Designing a nanobody against a bacterial CENP-V/GFA domain-containing protein

Target, the CENP-V/GFA domain-containing protein: MLRGACLCDRVSVEVAGPIEHQPEACHCKMCRKQSGHVLAAVNVRRDALAVGGEQHVRWYRSSDKVERGFCSACGSTLFWKPTIEGYEFTAVAMGLFDGPTGLHLSKHTFVGEKGDYYEITDGLPQSDSY

Starting nanobody, numbered sequentially along its chain: QVQLVESGGGLVQPGGSLRLSCAASGISGEVRSAGWYRQAPGKQRELVARSYKYFPPDYADSVKGRFTISRDNDKSTVYLQMNSLKPEDTAVYYCNIRWIDAATGYALSSWGQGTQVTVSS

Backbone model:
């Protein structure tokens, strides 16, 4: 079980069971504006995700199909959540988890929108899209 | 082994006061937050109050102005001062502490066994 929280501890996350996906780093402009840099997040099943202090989660609808969650008290980036009916996953920001995760970054997405101030040097797969 | 022991519950008349205490032992690491929750029969456990290191406490709307949470960091003790008690405050009250284990860096969460508060004329 992975456990984490936002910077101020008002919002907590717990992920039950095996994580089916490895985290991915998104370099798109929206993710960089939301998080202050690349957003590394892992898709988890919504029925395996327990959120404590959810009254402190503020949602911003960044497009017709996506909401982005953050802590209203401390600003921590929390979630990337598609709003498509029947979609079963929510992406949880990797920076929230406390202690060893046992997960490893698996790829970089939207690298055509990457900032100029850094290089990708880890040899992982890169894509101009998802 | 982490143990949380609540005390201070009991029977009180409407308008009365109680002070709950939660004594924590066996924590080896940083306490991130601590709070009180309650559960009445047939209802879900709900937040009453939660205390944080650098931010004001959270309170349920139903207890604002009547209840005050405080912490004694040196003794790892969390208190809930309950004033102007009402029959609807009747519930089992649980202490919860979230902390970072110093040895592993994992976030952990522990619950007490609960203390009964009954407000009845």
């Amino acid at each position: 079980m992975l456990r984490g929280a936002c910077l101020c501890d008002r919002v907590s996350v717990e992920v039950a069971g095996p994580i089916e996906h490895q985290p991915e780093a998104c370099h798109c402009k929206m993710c960089r504006k939301q998080s202050g840099h690349v957003l590394a997040a892992v898709n988890v099943r919504r029925d395996a995700l327990a959120v404590g202090g959810e009254q402190h989660v503020r949602w911003y609808r960044s497009s017709d199909k996506v909401e982005r969650g953050f802590c209203s008290a401390c600003g921590s980036t929390l979630f990337w959540k598609p709003t498509i009916e029947g979609y079963e996953f929510t992406a949880v920001a990797m920076g929230l988890f406390d202690g060893p995760t046992g997960l490893h970054l698996s790829k970089h997405t939207f690298v055509g929108e990457k900032g100029d101030y850094y290089e990708i040097t880890d040899g992982l797969p890169q894509s101009d899209s998802y | 082994q982490v143990q949380l022991v609540e005390s201070g519950g009991g029977l009180v008349q409407p308008g009365g006061s109680l002070r709950l205490s939660c004594a924590a032992s066996g924590i080896s690491g940083e306490v991130r937050s601590a709070g009180w929750y309650r559960q009445a029969p047939g209802k879900q456990r709900e937040l009453v109050a939660r205390s944080y290191k650098y931010f004001p406490p959270d309170y349920a709307d139903s207890v604002k102005g009547r209840f005050t949470i405080s912490r004694d960091n040196d003794k790892s003790t969390v208190y809930l001062q309950m004033n102007s008690l009402k029959p609807e405050d009747t519930a089992v009250y649980y202490c919860n502490i979230r902390w970072i284990d110093a040895a592993t860096g994992y976030a952990l969460s522990s619950w007490g066994q609960g203390t009964q508060v009954t407000v009845s004329s």

All structures and binding outcomes here are computed predictions, not measurements.

Step 1. What happens to binding when p.Ala107Met is made in the starting design, our first template? Prediction: It likely goes down. The binder's Ala107, in CDR3, rests against target Asp98, and with methionine there the complex cannot be modelled reliably. The longer side chain may not fit a spot that suits a methyl group. The template stays.

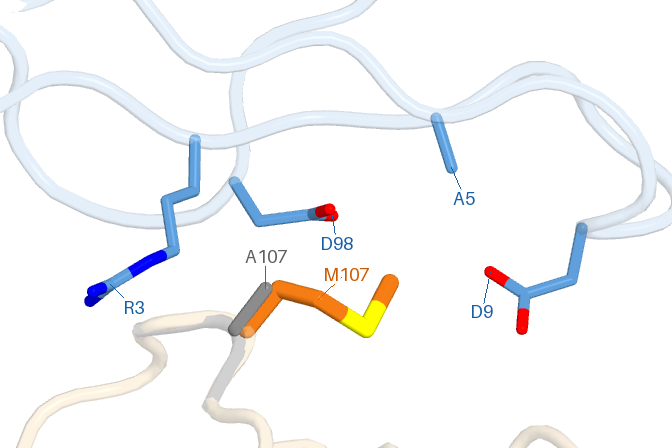
Replacement p.Ala107Met overlaid on the earlier design's pose near target Arg3, Asp9 and Asp98, with the old side chain gray, the new one orange and target residues blue, as in all close-ups. These views use one predicted model apiece and draw its polar contacts as dashes; the text follows the consensus of the predictions, so the two can differ.

Step 2. Claim: p.Phe55Met + p.Gly105Val makes a better binder than the template. Agree or disagree? Prediction: Agree, it binds better. In CDR2, Met55 lies against target Cys8 as phenylalanine did, and in CDR3, Val105 keeps the backbone hydrogen bond to target Gly99. Binder Arg32 trades its salt bridge with target Asp98 for a hydrogen bond to the backbone of target Leu7, while binder Arg98 reaches target Ser12. Neither replacement can be credited separately. This variant becomes the template.

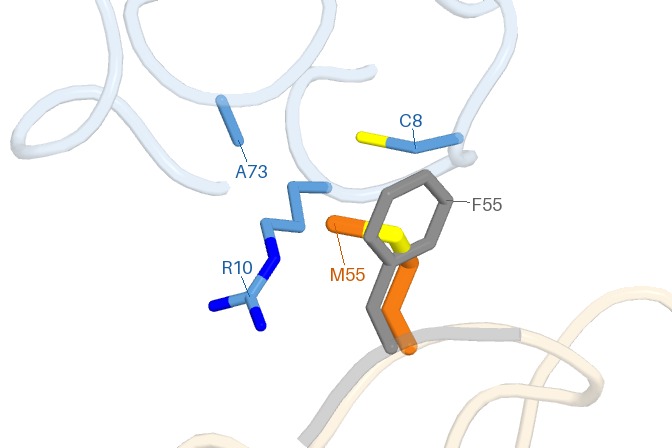
Replacement p.Phe55Met with target Cys8, Arg10 and Ala73.

Step 3. Does p.Tyr54Glu + p.Ala107Met bind less well than the template? Prediction: Yes, far less well. Binder Tyr54, in CDR2, has no lasting contact with the target, whereas Ala107 now sits against target Arg3 and Asp98. The variant's placement is uncertain. Methionine was already unfavorable alone and may again be responsible, though the added negative charge could contribute. Both replacements are dropped.

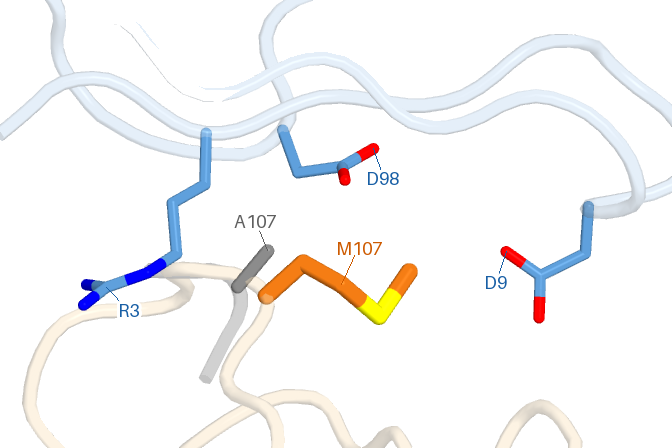
Replacement p.Ala107Met with target Arg3, Asp9 and Asp98.

Step 4. What happens to binding with p.Arg98Asn + p.Ile100Val? Prediction: It likely goes down. In CDR3, binder Arg98 forms a salt bridge with target Asp9 and touches Ser12; the short, neutral asparagine only grazes Asp9. Val100 loses isoleucine's contact with target Asp98. Binder Arg32 also switches its salt bridge from target Asp9 to Asp98 and releases Leu7. Leaving Asp9 without a charged partner is a plausible cost. The template stays.

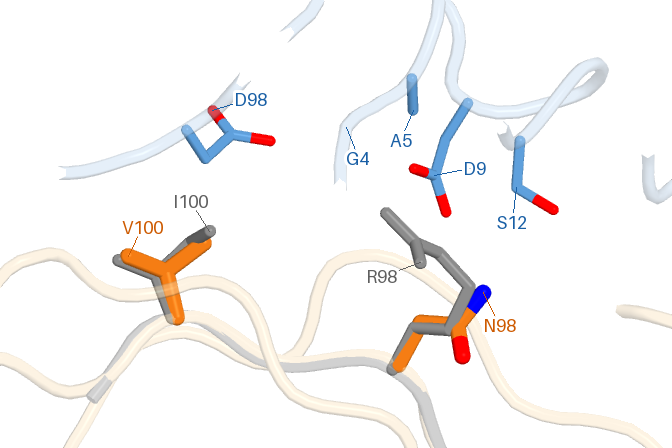
Replacements p.Arg98Asn + p.Ile100Val with target Asp9, Ser12 and Asp98.

Step 5. Claim: p.Tyr52Arg + p.Ile100Tyr improves on the template. Agree or disagree? Prediction: Disagree; it binds far worse. Binder Tyr52, in CDR2, lies against target Asp9 and Arg10, and Ile100 against target Asp98. No dependable binding arrangement emerges for the variant. Arginine might be repelled by Arg10, or the ring at position 100 might crowd the interface. Neither is kept.

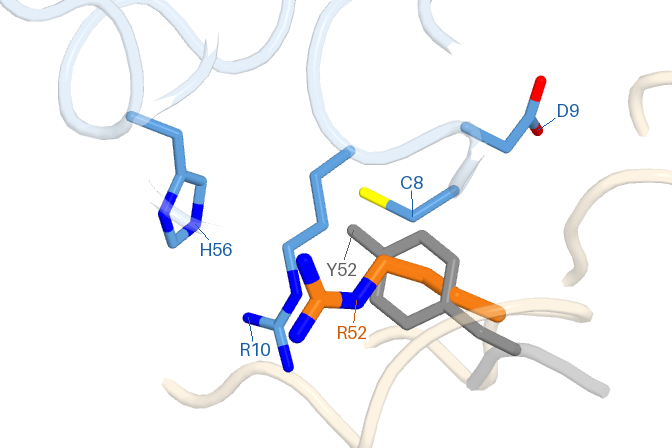
Replacement p.Tyr52Arg overlaid on the earlier design's pose near target Asp9, Arg10 and His56.

Step 6. Does p.Ile100Leu + p.Val105Ile bind less well than the template? Prediction: Yes, less well. Binder Leu100 still touches target Asp98, and Ile105 keeps the backbone bond to target Gly99 while also leaning on it. Binder Arg98 leaves target Ser12 and gains a salt bridge with target Asp98. These contacts do not explain the decline. The template stays.

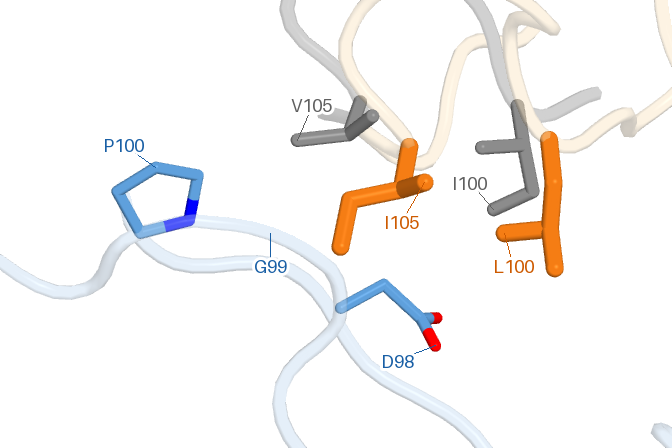
Replacements p.Ile100Leu + p.Val105Ile with target Asp98, Gly99 and Pro100.

Step 7. What happens to binding with p.Arg98Lys + p.Tyr106His? Prediction: It likely falls sharply. Binder Arg98 pairs with target Asp9, while Tyr106, in CDR3, covers target Gly99 and Pro100 and hydrogen-bonds to the Pro100 backbone. The variant cannot be positioned with certainty. Lysine keeps the charge but lacks arginine's forked tip, and histidine offers a smaller ring; either loss could matter. Both are dropped.

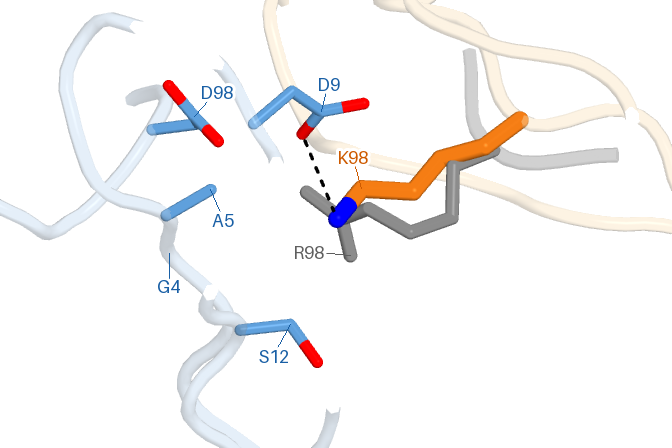
Replacement p.Arg98Lys with target Asp9, Ser12 and Asp98.

Step 8. Claim: p.Arg32Asn binds better than the template. Agree or disagree? Prediction: Disagree; it binds far worse. Binder Arg32, in CDR1, lies along target Asp9, forms a salt bridge with it and hydrogen-bonds to the backbone of target Leu7. With the shorter, uncharged asparagine, the modelled complex is unreliable. This template appears to depend on those interactions, and it stays as it is.

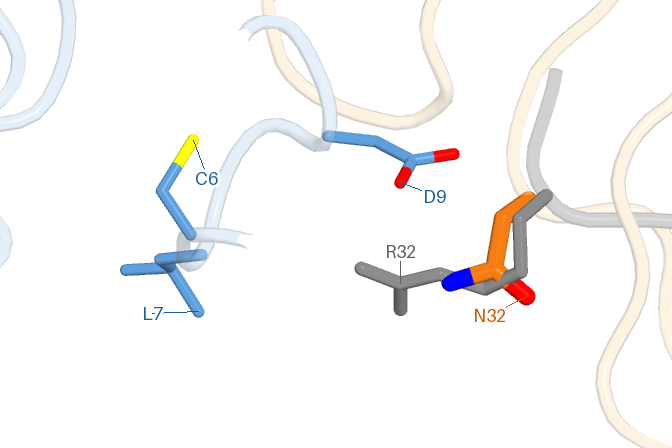
Replacement p.Arg32Asn with target Cys6, Leu7 and Asp9.

Step 9. Does p.Arg32Met + p.Pro56Leu bind less well than the template? Prediction: Yes, far less well, with no trustworthy placement on the target. Methionine cannot reproduce binder Arg32's polar bonds to target Asp9 and Leu7. Binder Pro56 hydrogen-bonds through its backbone to target Arg10, and replacing its rigid ring may loosen CDR2. The two effects cannot be separated, and neither replacement is kept.

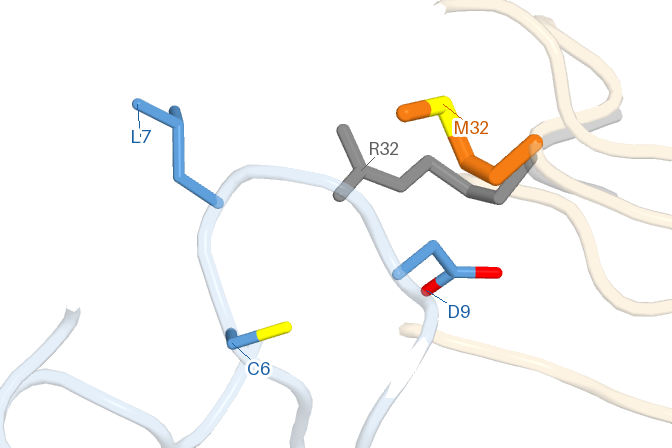
Replacement p.Arg32Met with target Cys6, Leu7 and Asp9.

Step 10. What happens to binding with p.Met55Gly? Prediction: It likely goes up. The binder gives up Met55's contact with target Cys8, and glycine only brushes target Arg10. Meanwhile, the backbone of binder Tyr54 gains a hydrogen bond to Arg10, and binder Asp58 loses its salt bridge with that residue. Glycine's small size and flexibility may let CDR2 settle more comfortably around the arginine. This variant becomes the template.

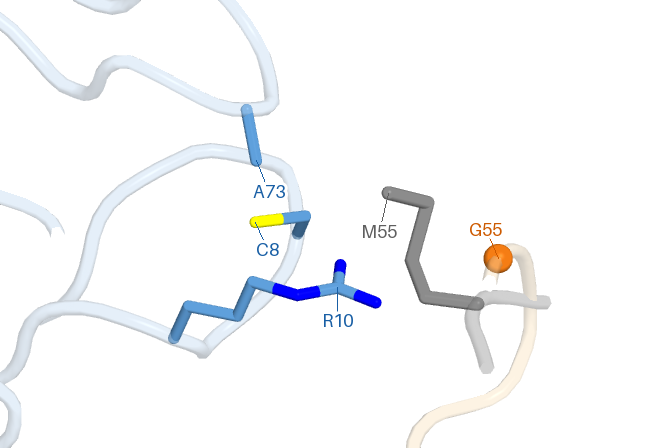
Replacement p.Met55Gly with target Cys8, Arg10 and Ala73.

Step 11. Claim: p.Gly55Trp + p.Pro56Ser outperforms the template. Agree or disagree? Prediction: Disagree; it binds far worse. Binder Trp55 presses against target Cys8 and Arg10, and Ser56 preserves the backbone bond to Arg10. However, the hydrogen bonds from binder Tyr54 to Arg10 and from binder Arg32 to target Leu7 disappear. The large ring, the missing proline or both may disturb the fit. The template stays.

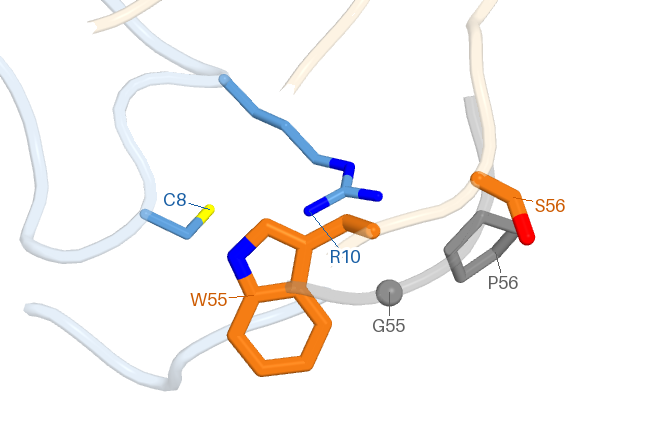
Replacements p.Gly55Trp + p.Pro56Ser with target Cys8 and Arg10.

Step 12. Does p.Ser33Arg bind less well than the template? Prediction: Yes, less well. Binder Ser33, in CDR1, touches and hydrogen-bonds to target Asp9. Arginine bonds to the Asp9 backbone but forms no salt bridge. Binder Arg98 gains one with target Asp98, yet Arg32 no longer nestles against Asp9, Ile100 leaves target Asp98, and Val105 loses its bond to target Gly99. The extra bulk seems to shift the interface, so serine stays.

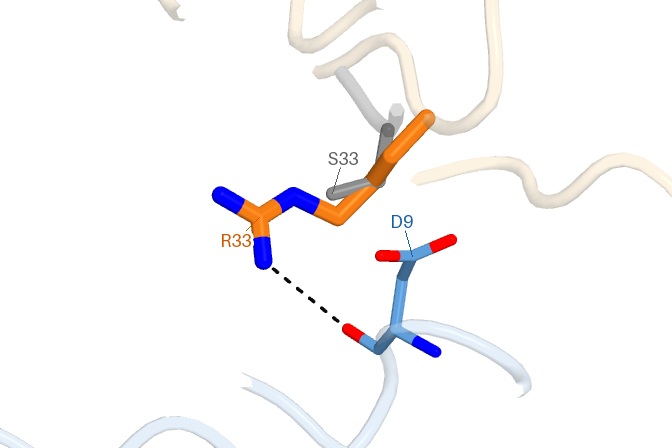
Replacement p.Ser33Arg with target Asp9.

Step 13. What happens to binding with p.Asp58Asn + p.Leu108Lys? Prediction: It likely drops steeply. Binder Asp58, in CDR2, rests on and hydrogen-bonds to His56 in a target helix, while Leu108, in CDR3, just skims target Arg3. The variant has no clear docking position. Asparagine may be a poorer partner for histidine, and lysine puts a like charge near Arg3. Neither is kept.

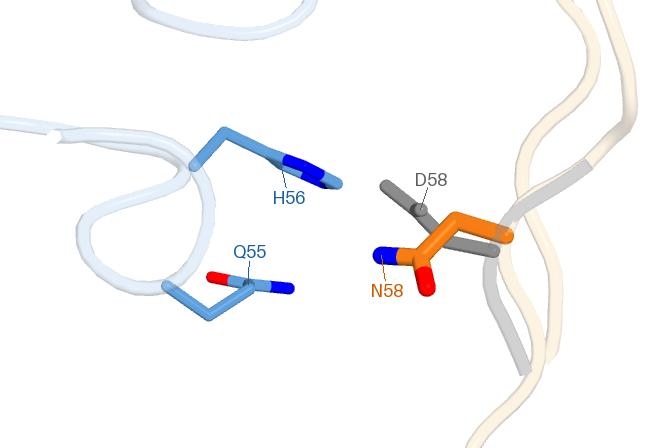
Replacement p.Asp58Asn with target Gln55 and His56.

Step 14. Claim: p.Gly55Asn + p.Tyr106Phe makes a better binder than the template. Agree or disagree? Prediction: Disagree; it binds far worse, and its modelled position is doubtful. Asparagine adds a side chain where binder Gly55 passes close to target Arg10. Phenylalanine removes the hydroxyl from binder Tyr106, which lies over target Gly99 and Pro100. These contacts do not explain so large a loss. The template stays.

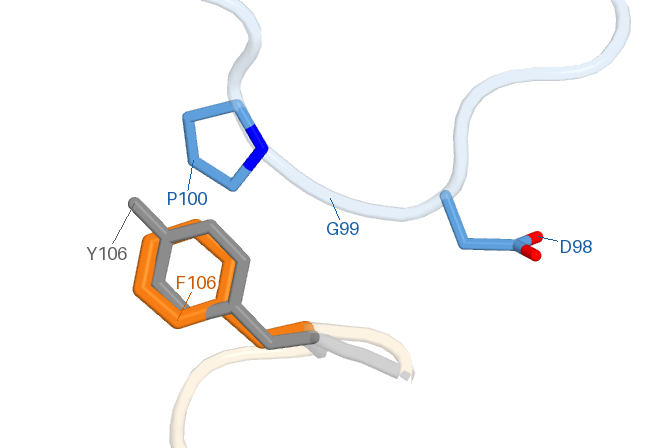
Replacement p.Tyr106Phe with target Asp98, Gly99 and Pro100.

Step 15. Does p.Arg32Glu + p.Tyr52Gln bind less well than the template? Prediction: Yes, far less well. In this template, binder Arg32 pairs with target Asp9 and hydrogen-bonds to the backbones of target Cys6 and Leu7. Glutamate reverses that charge, and glutamine removes the binder's ring from target Asp9 and Arg10. Either could explain why no convincing complex emerges. Both are dropped.

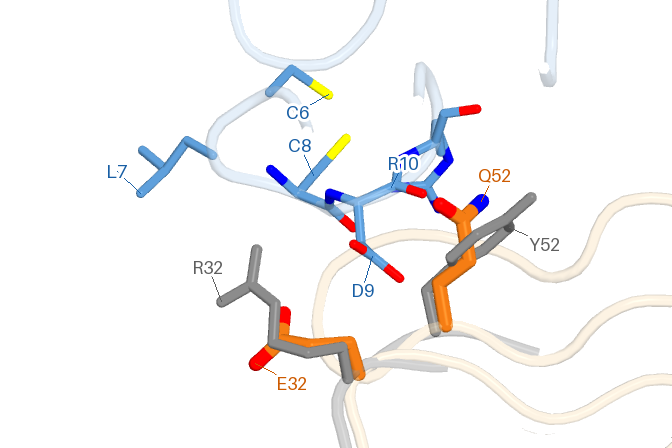
Replacements p.Arg32Glu + p.Tyr52Gln overlaid on the earlier design's pose near target Leu7, Asp9 and Arg10.

Step 16. What happens to binding with p.Arg32Lys + p.Tyr52Glu? Prediction: It likely falls a long way, and the binder's placement is again uncertain. Lysine preserves the charge of binder Arg32 but may not bridge target Asp9 and the nearby backbone. Glutamate replaces binder Tyr52's ring with an acid beside Asp9. Every variant lacking that ring has fared poorly, though always with another replacement present. The template stays.

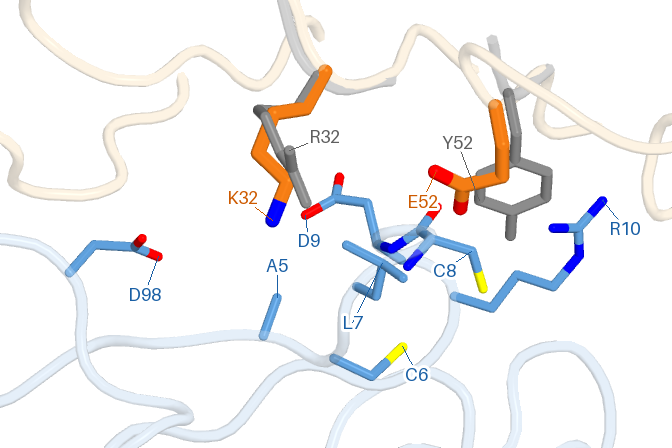
Replacements p.Arg32Lys + p.Tyr52Glu overlaid on the earlier design's pose near target Leu7, Asp9 and Arg10.

Step 17. Claim: p.Arg32Glu + p.Tyr106Gln improves on the template. Agree or disagree? Prediction: Disagree; it binds far worse. Binder Glu32 still touches target Asp9, but like charges now sit together in place of a salt bridge, and the bonds to target Cys6 and Leu7 are gone. Binder Gln106 hardly reaches target Gly99 and Pro100, which tyrosine covered. Repulsion and lost packing probably both contribute. Neither replacement is kept.

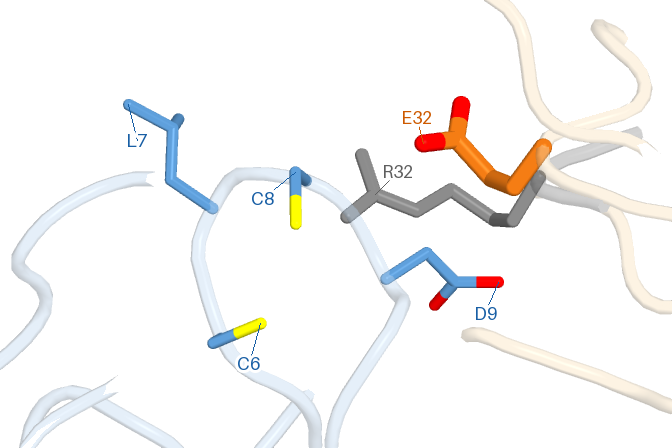
Replacement p.Arg32Glu with target Cys6, Leu7 and Asp9.

Step 18. Does p.Arg32Asn + p.Val105Gly bind less well than the template? Prediction: No, it binds better. Binder Asn32 touches target Asp9 without arginine's polar bonds, Gly105 lets go of target Gly99, and Ile100 leaves target Asp98. In exchange, binder Arg98 lies against Asp9 and forms salt bridges with both aspartates, and binder Ala107 gains a backbone-to-backbone hydrogen bond with target Asp98. Asparagine was unfavorable in step 8, so glycine at 55, 105 or both may permit this rearrangement. This variant becomes the template.

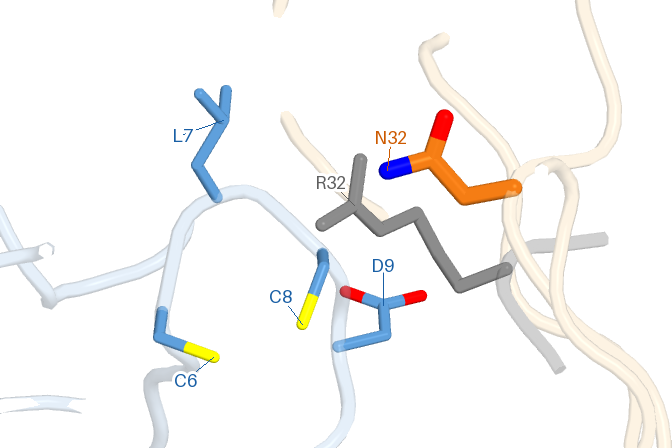
Replacement p.Arg32Asn with target Cys6, Leu7 and Asp9.

The best design overall is the one from step 18: QVQLVESGGGLVQPGGSLRLSCAASGISGEVNSAGWYRQAPGKQRELVARSYKYGPPDYADSVKGRFTISRDNDKSTVYLQMNSLKPEDTAVYYCNIRWIDAATGYALSSWGQGTQVTVSS

With position 105 back to glycine, it differs from the start only by p.Arg32Asn + p.Phe55Gly. It is predicted to bind far better than the starting design, and its interface is modelled with confidence.

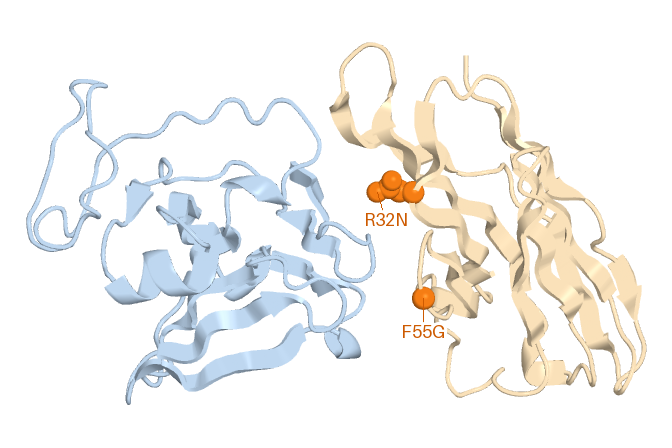
The whole final complex, with the target pale blue, the binder pale orange and the side chains that differ from the start as orange spheres.

What does this target want from a binder? The predictions favor one that joins the target loop carrying Asp9 and Arg10 to the loop running from Asp98 to Pro100. At Asp9, they favor binder Arg98, which also reaches target Asp98, supported by a small hydrogen-bonding Ser33 and the ring of Tyr52. Position 32 depends on its surroundings: arginine is preferred in the earlier templates, and asparagine works with glycine at both 55 and 105.

At target Arg10, the predictions favor backbone hydrogen bonds from binder Tyr54 and Pro56, with glycine between them, while binder Asp58 holds target His56 nearby. At the other loop, they favor binder Tyr106 over target Gly99 and Pro100, and a small Ala107 against target Asp98.

The predictions argue most directly against arginine at binder position 33 and methionine at 107, each tested alone. Acids beside target Asp9, tryptophan at binder position 55, and replacing binder Tyr52, Pro56, Asp58, Arg98 or Tyr106 also look unfavorable, although that evidence comes only from paired replacements.